Designing a minibinder against a MazG-like domain

The target is an NTP pyrophosphohydrolase MazG-like domain-containing protein from Hyphomicrobiales, possibly just one domain of it: MATITELTERVEQVSALYAERCDIRRDADWYLLKLQEEAGELVAEHLRSSGRGRVGERPEAALRAALEDEAADLLAQVLLFCRHNQIDVEAALERKWFAHLKRLDIAR

The starting binder has three helices and 66 residues: GMSFSEMVREADRLLDEAREKGSSEALVKYLDIMLKIMAEAIENAKDDDIWDEYEGAQERIKAKLR

Computed backbone of the complex, before any changes:
Amino acid sequence: MATITELTERVEQVSALYAERCDIRRDADWYLLKLQEEAGELVAEHLRSSGRGRVGERPEAALRAALEDEAADLLAQVLLFCRHNQIDVEAALERKWFAHLKRLDIAR
Amino acid sequence: GMSFSEMVREADRLLDEAREKGSSEALVKYLDIMLKIMAEAIENAKDDDIWDEYEGAQERIKAKLR
């Protein structure tokens, strides 16, 4: 099972290569703008899935794959944002989310 | 208030300003108007004109940010 750190470094390798090839300046604002862009693309695939994608135009498997791809794209951009801002995602999740599991465990 | 098409055009302008000038004001306004655009697209998903315009806007944004 890949760790968040391992996924982040692999995503960074791809992003850095693409940025060099396409002459992309990945400044602080770029990461925020990319997050917004990927969220908008996920919205588009959601809308296609809920009534715009016809079986005759695109197979159900292709619509499913496109939705999965946009979810992965959004996750990748969150990982890149956190890396750029030196955010320890696992520590933040432990603090904001997983700590509540300990309270639920204690209550049982 | 602004029509959907007007919001999309304003978003395009604000994106260019934020990228070209590094304007914090343009960046904040862009992010705000994009949330409104997404909300309206969700509420009006059955409107073919809104759907087509939203997809076109996303393609242009993607091209600008690659």

The site spans target Y18 to R54, plus E70. Its helical middle mixes nonpolar residues, such as W30, L33 and L47, with polar ones, such as Q36 and E41, and a loop lies at either end. All structures and binding effects here are computed, and none is measured. Each step makes substitutions in the running best, initially the starting binder, which has no reliable modelled position on the target.

1. What do R19K, A41P, D52Q and Q58K do together? Prediction: Binding is reduced. The binder has no dependable placement before or after, so contacts cannot explain the result. Proline tends to disrupt helices and may do so at binder position 41, in helix 2. The starting binder remains the running best.

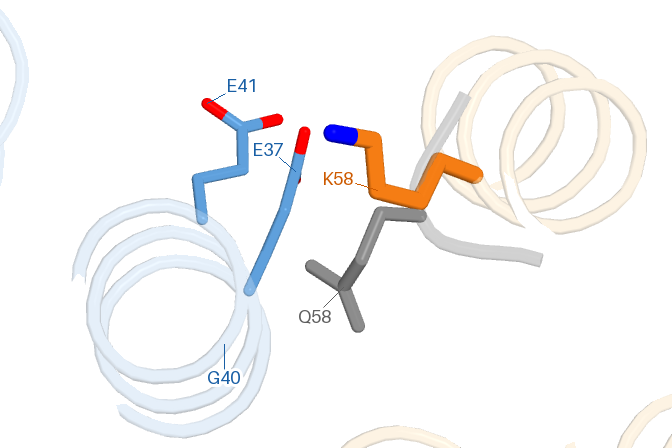
Binder substitution Q58K near target E37, G40 and E41, with the old side chain gray, the new one orange and target residues blue. Throughout, dashed lines are the polar contacts of just the one model drawn; the description keeps to bonds found in a majority of the models.

2. How does the binder fare with L15W, R19Y, L31H and I42L? Prediction: It scores below the running best. These substitutions add aromatic bulk to helix 1 and a polar ring to helix 2, but the placement stays uncertain and no cause can be identified. They are dropped.

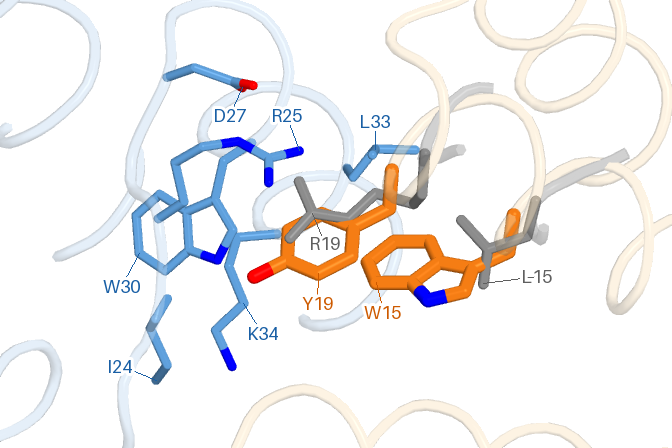
Binder R19Y and L15W near target R25, D27, W30 and L33.

3. What follows from A45P and R66L? Prediction: The design is expected to bind more weakly. Proline stiffens the loop after helix 2, and leucine replaces a charged side chain at the binder's tail. There are no trustworthy contacts to interpret, and the pair is not kept.

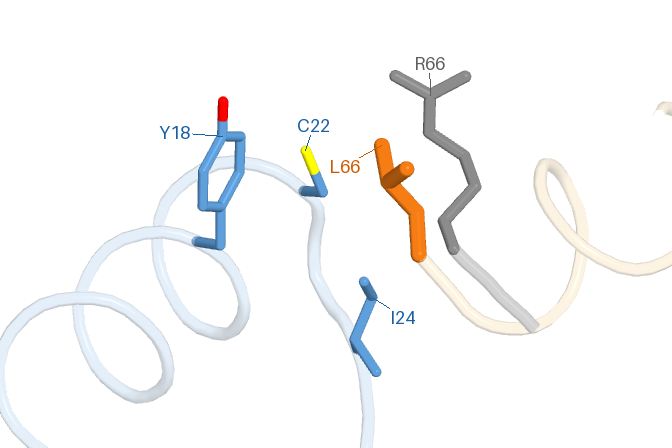
Binder R66L near target Y18, C22 and I24.

4. What is the effect of D48E and W51F in helix 3? Prediction: Binding is essentially unchanged. Binder F51 now lies against target A44, L47, R48, G53 and R54, while binder E48 finds no consistent partner. Acquiring modelled contacts brings no clear advantage here, so the running best stands.

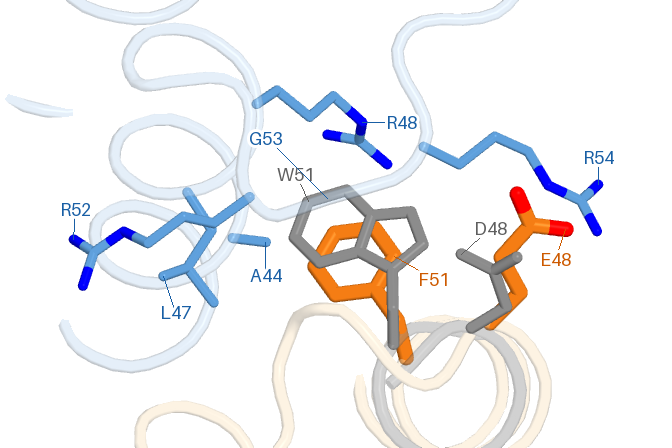
Binder W51F and D48E near target A44, L47, R48 and R54.

5. What happens with L15I, R19Y, E55Y and K62Y? Prediction: The design is inferior by the score. Tyrosines replace charged residues in helices 1 and 3, but the binder still does not settle on the target, leaving the loss unexplained. The set is discarded.

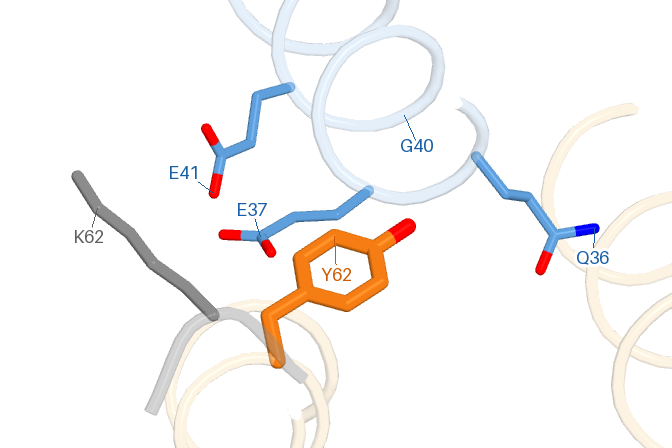
Binder K62Y near target Q36, E37, G40 and E41.

6. What if A18N and L31M accompany A45P and R66L? Prediction: Binding is improved, and the previously unplaced binder takes up a defined position. In helix 1, N18 hydrogen-bonds to target D29. In helix 2, M31 rests against target L32 and Q36, with a backbone hydrogen bond to Q36. Binder P45 meets target G53. Binder L66 nestles against target Y18, C22 and I24, a greasy patch suited to leucine, and makes a backbone hydrogen bond to target K34. Since A45P and R66L scored lower on their own, the gain appears to need A18N, L31M or both. All four enter the running best.

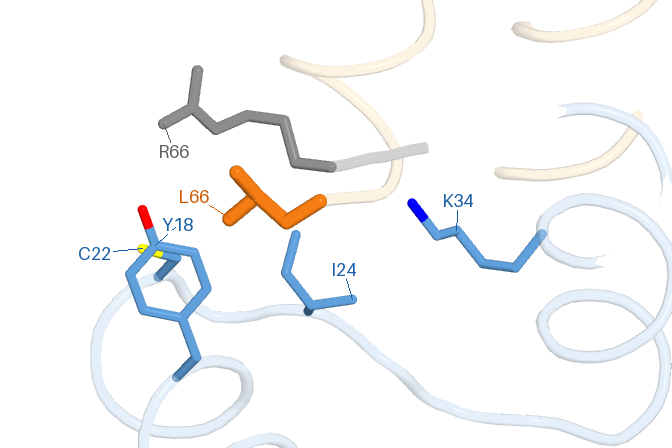
Binder R66L near target Y18, C22, I24 and K34.

7. How do M34Y and A41F in helix 2 affect the design? Prediction: It is expected to bind much more tightly. Binder M34 only grazed target Q36, whereas Y34 lies against it. Binder A41 had no regular partner, whereas F41 reaches nonpolar target A44 and L47. Binder I42 shifts from target L47 to V43, and binder K46 gains contact with target R52 and a hydrogen bond to the G51 backbone. The rings probably fill space that was empty, though their contributions cannot be separated. Both are carried forward.

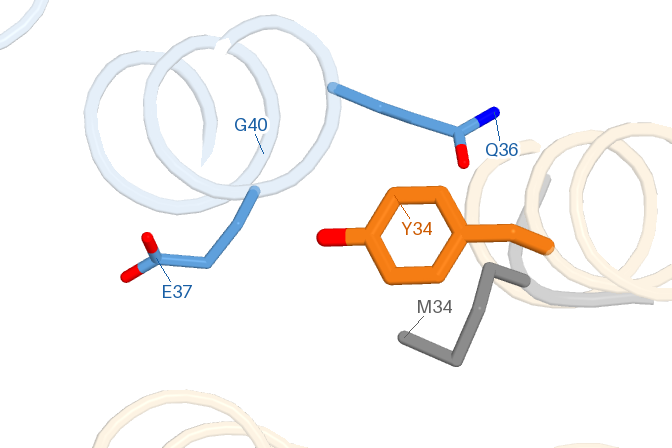
Binder M34Y near target Q36, E37 and G40.

8. What does L15V do in helix 1? Prediction: Binding is greatly reduced. Binder L15 touches target L33, and the shorter valine loses that hold. Farther away, binder Q58 and I61 lose target E37, and new contacts from binder N18, L27 and Y30 do not compensate. Leucine's reach and shape probably help seat the whole binder, so L15 stays.

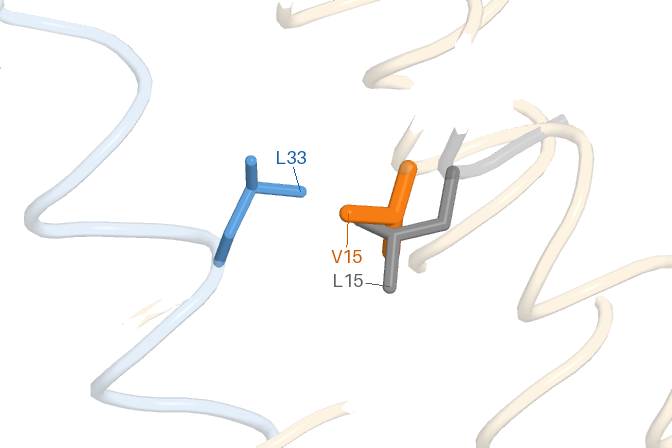
Binder L15V near target L33.

9. What comes of N18Y, W51Y, D52S and Y54S? Prediction: The design scores far below the running best and loses its defined placement. Binder N18 had hydrogen-bonded to target D29, and binder W51 had covered target A44, R48, G53 and R54. Binder D52 had a salt bridge to target R54, and binder Y54 a hydrogen bond to the target G40 backbone. Serine cannot replace aspartate's charge or tyrosine's reach, but no single substitution can be blamed. None is kept.

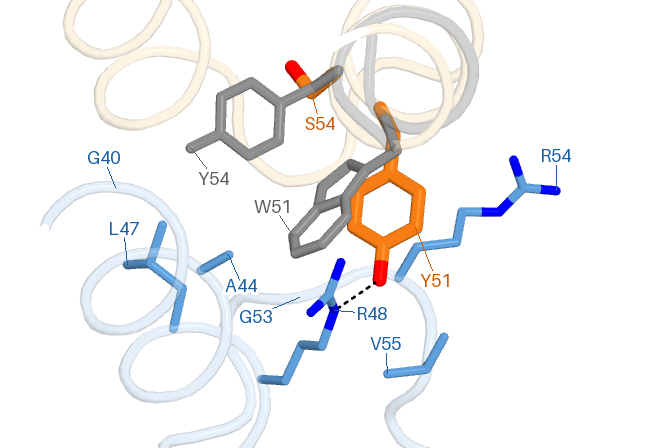
Binder W51Y and Y54S near target G40, A44, R48 and R54.

10. How does the set N18A, M38I, K46Y and W51Y compare? Prediction: Binding is much weaker, with no reliable placement. Alanine cannot make binder N18's hydrogen bond to target D29. The other substitutions alter binder M38, which lay against target G40 and V43, and binder K46 and W51, which held the target loop from G51 to R54. Disturbing both ends and the middle of the interface may be too much at once. The running best is retained.

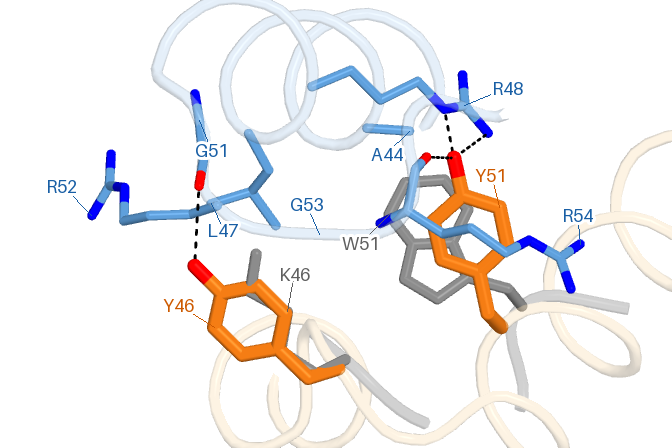
Binder W51Y and K46Y near target R48, G51, R52 and R54.

11. What about M31L with W51F? Prediction: The design is far inferior by the score. Binder L31 keeps target Q36 but loses L32, perhaps because it lacks methionine's flexible reach. Binder F51 keeps target R48 and R54 but loses A44 and G53. Binder P45 gains target R52, while binder L66 loses its hydrogen bond to target K34. Either substitution could be responsible, and both are dropped.

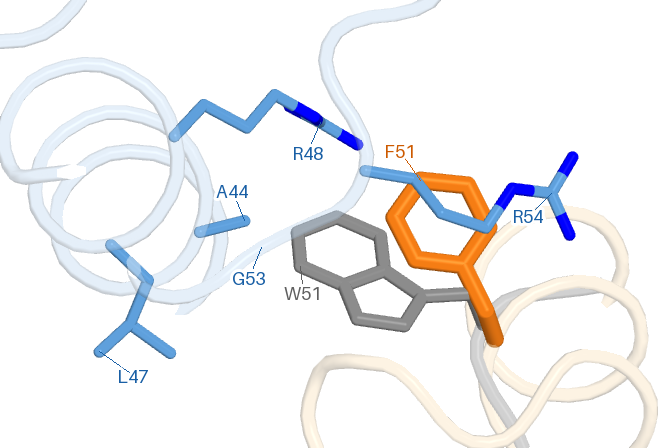
Binder W51F near target A44, R48, G53 and R54.

12. How does M38H in helix 2 fare? Prediction: Binding is reduced. Histidine keeps methionine's contact with target G40 but not V43. Binder Y34 gains hydrogen bonds to the target backbone at Q36 and E37, yet binder Q58, L65 and L66 lose interactions with target E37, W30 and K34, respectively. A rigid polar ring may fit less well than methionine against the exposed face of a glycine, shifting helix 3. M38 stays.

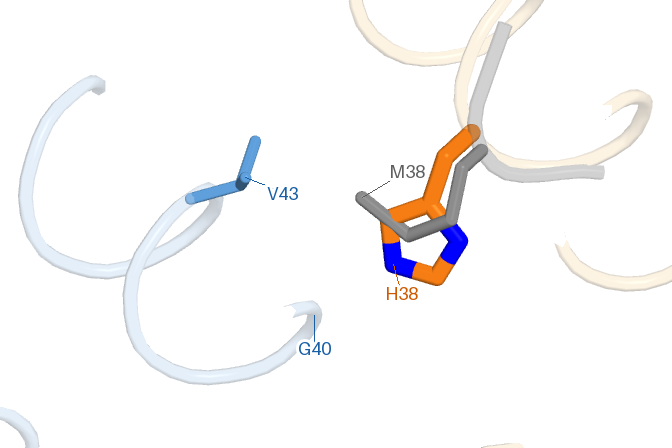
Binder M38H near target G40 and V43.

13. What results from M31A, F41Y, D48E and Y54F? Prediction: The design scores far lower, and its placement becomes uncertain. Alanine removes most of the side chain that met target L32 and Q36, and tyrosine brings a hydroxyl toward nonpolar target A44 and L47. D48E lengthens a salt-bridge partner of target R54, while Y54F removes the hydroxyl available to the target G40 backbone. Their effects cannot be untangled, and the set is discarded.

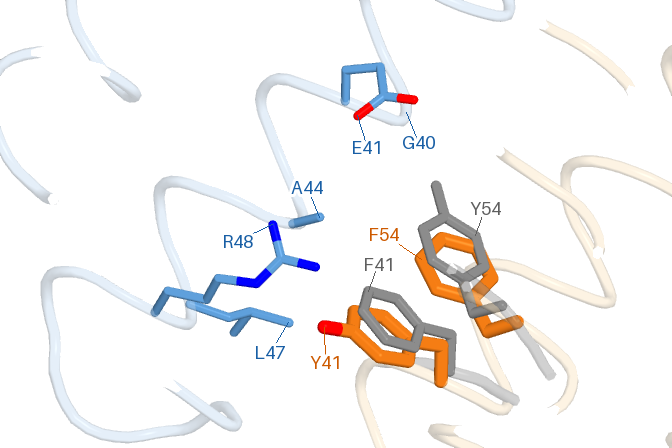
Binder F41Y and Y54F near target G40, A44 and L47.

14. What does Q58H do in helix 3? Prediction: The design is expected to bind more tightly. Glutamine's hydrogen bond to the target E37 backbone gives way to a histidine ring lying against target E41. Binder Y34 gains a hydrogen bond to the target Q36 backbone, while binder M38 loses target V43. A compact polar ring plausibly suits this acidic surface, although the gain may come partly from the neighboring adjustments. H58 joins the running best.

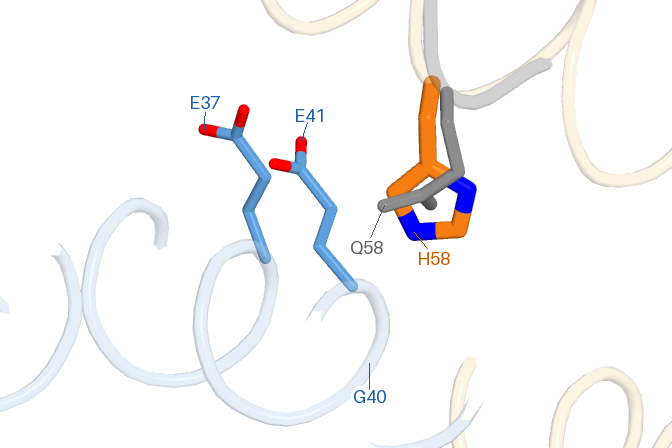
Binder Q58H near target E37, G40 and E41.

15. What is the effect of I42D, E55W, L65K and L66I? Prediction: Binding is sharply reduced, and the binder no longer settles in place. Charges replace binder I42, which touched target V43, and binder L65, which lay against target W30, L33 and K34. Tryptophan cannot keep binder E55's salt bridges to target R48 and R54, and L66I reshapes the contact with target Y18, C22 and I24. Mismatched chemistry at several patches is a likely cause. None is kept.

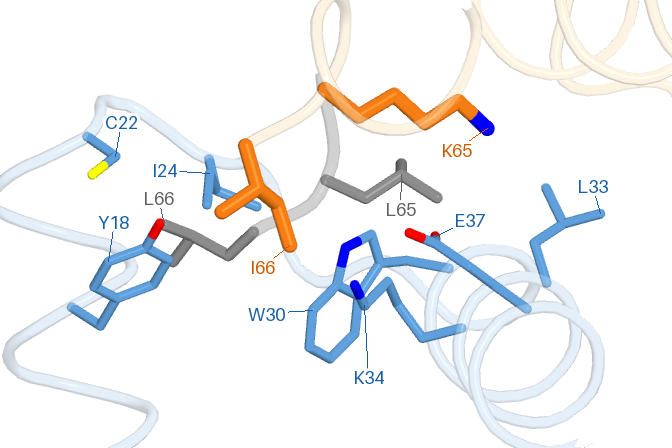
Binder L65K and L66I near target Y18, I24, W30 and L33.

16. How do V8L, M31I, Y34M and F41V perform? Prediction: They score far below the running best. Binder position 8 has no steady target partner either way. Binder I31 loses target L32 and only brushes Q36, and binder M34 still meets target Q36 but without tyrosine's hydrogen bond. Binder V41 skims target L47, where phenylalanine covered V43, A44 and L47. Binder Y54 trades target G40 for E41, and binder L65 loses its close fit against target W30. Thinner contact along helix 2 probably accounts for the drop, and the running best stands.

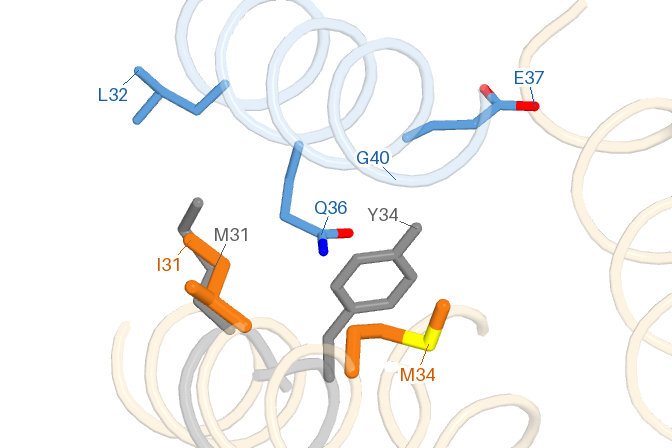
Binder Y34M and M31I near target L32, Q36, E37 and G40.

17. What happens with L35E, W51V, Y54F and A57L? Prediction: Binding is improved. In helix 2, E35 hydrogen-bonds to target Q36, which leucine hardly reached. In helix 3, V51 keeps only target R54 from tryptophan's broad footprint, F54 trades tyrosine's hold on target G40 for nonpolar contact with A44, and position 57 still has no steady partner. Binder P45 and K46 extend their contact with the target loop, while binder Y34 and D48 lose hydrogen bonds. A polar partner for target Q36 may help, but no substitution is tested alone. The result does show that binder W51 and the Y54 hydroxyl are dispensable in this combination. All four are kept.

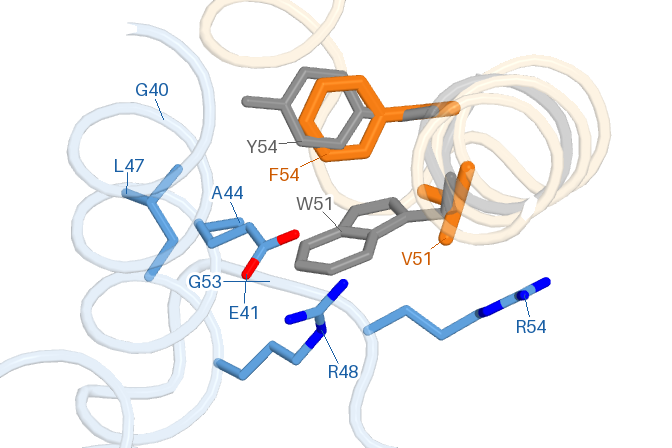
Binder W51V and Y54F near target G40, A44, R48 and R54.

The best design overall combines steps 6, 7, 14 and 17, scores far above the start and has a confidently predicted interface: GMSFSEMVREADRLLDENREKGSSEALVKYMDIYEKIMAEFIENPKDDDIVDEFEGLHERIKAKLL

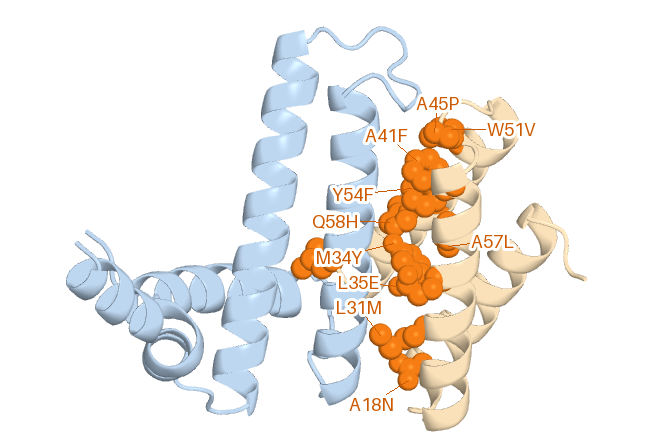
The final complex, with the target pale blue, the binder pale orange and side chains that differ from the start shown as orange spheres.

What does this target want from a binder? At one end, the predictions favor nonpolar side chains with enough reach: binder L15 and L65 around target L33, and binder L66 against target Y18, C22 and I24. Binder N18 and R19 border this patch with polar links to target D29 and D27.

In the middle, the favored design has flexible methionines at binder positions 31 and 38, Y34 and E35 against target Q36, and F41, I42 and F54 over target V43, A44 and L47. Acidic target E41 meets binder H58 and K62. At the other end, binder P45 and K46 hold the target loop, while acidic binder D48, D52 and E55 pair with target R54, and E55 also with R48.

Substitutions tested alone support leucine over valine at binder position 15, methionine over histidine at 38 and histidine over glutamine at 58. Less directly, the predictions argue against shortening the side chains at binder positions 31 and 41, placing charges on the nonpolar patches and removing the acidic partners of the target's arginines.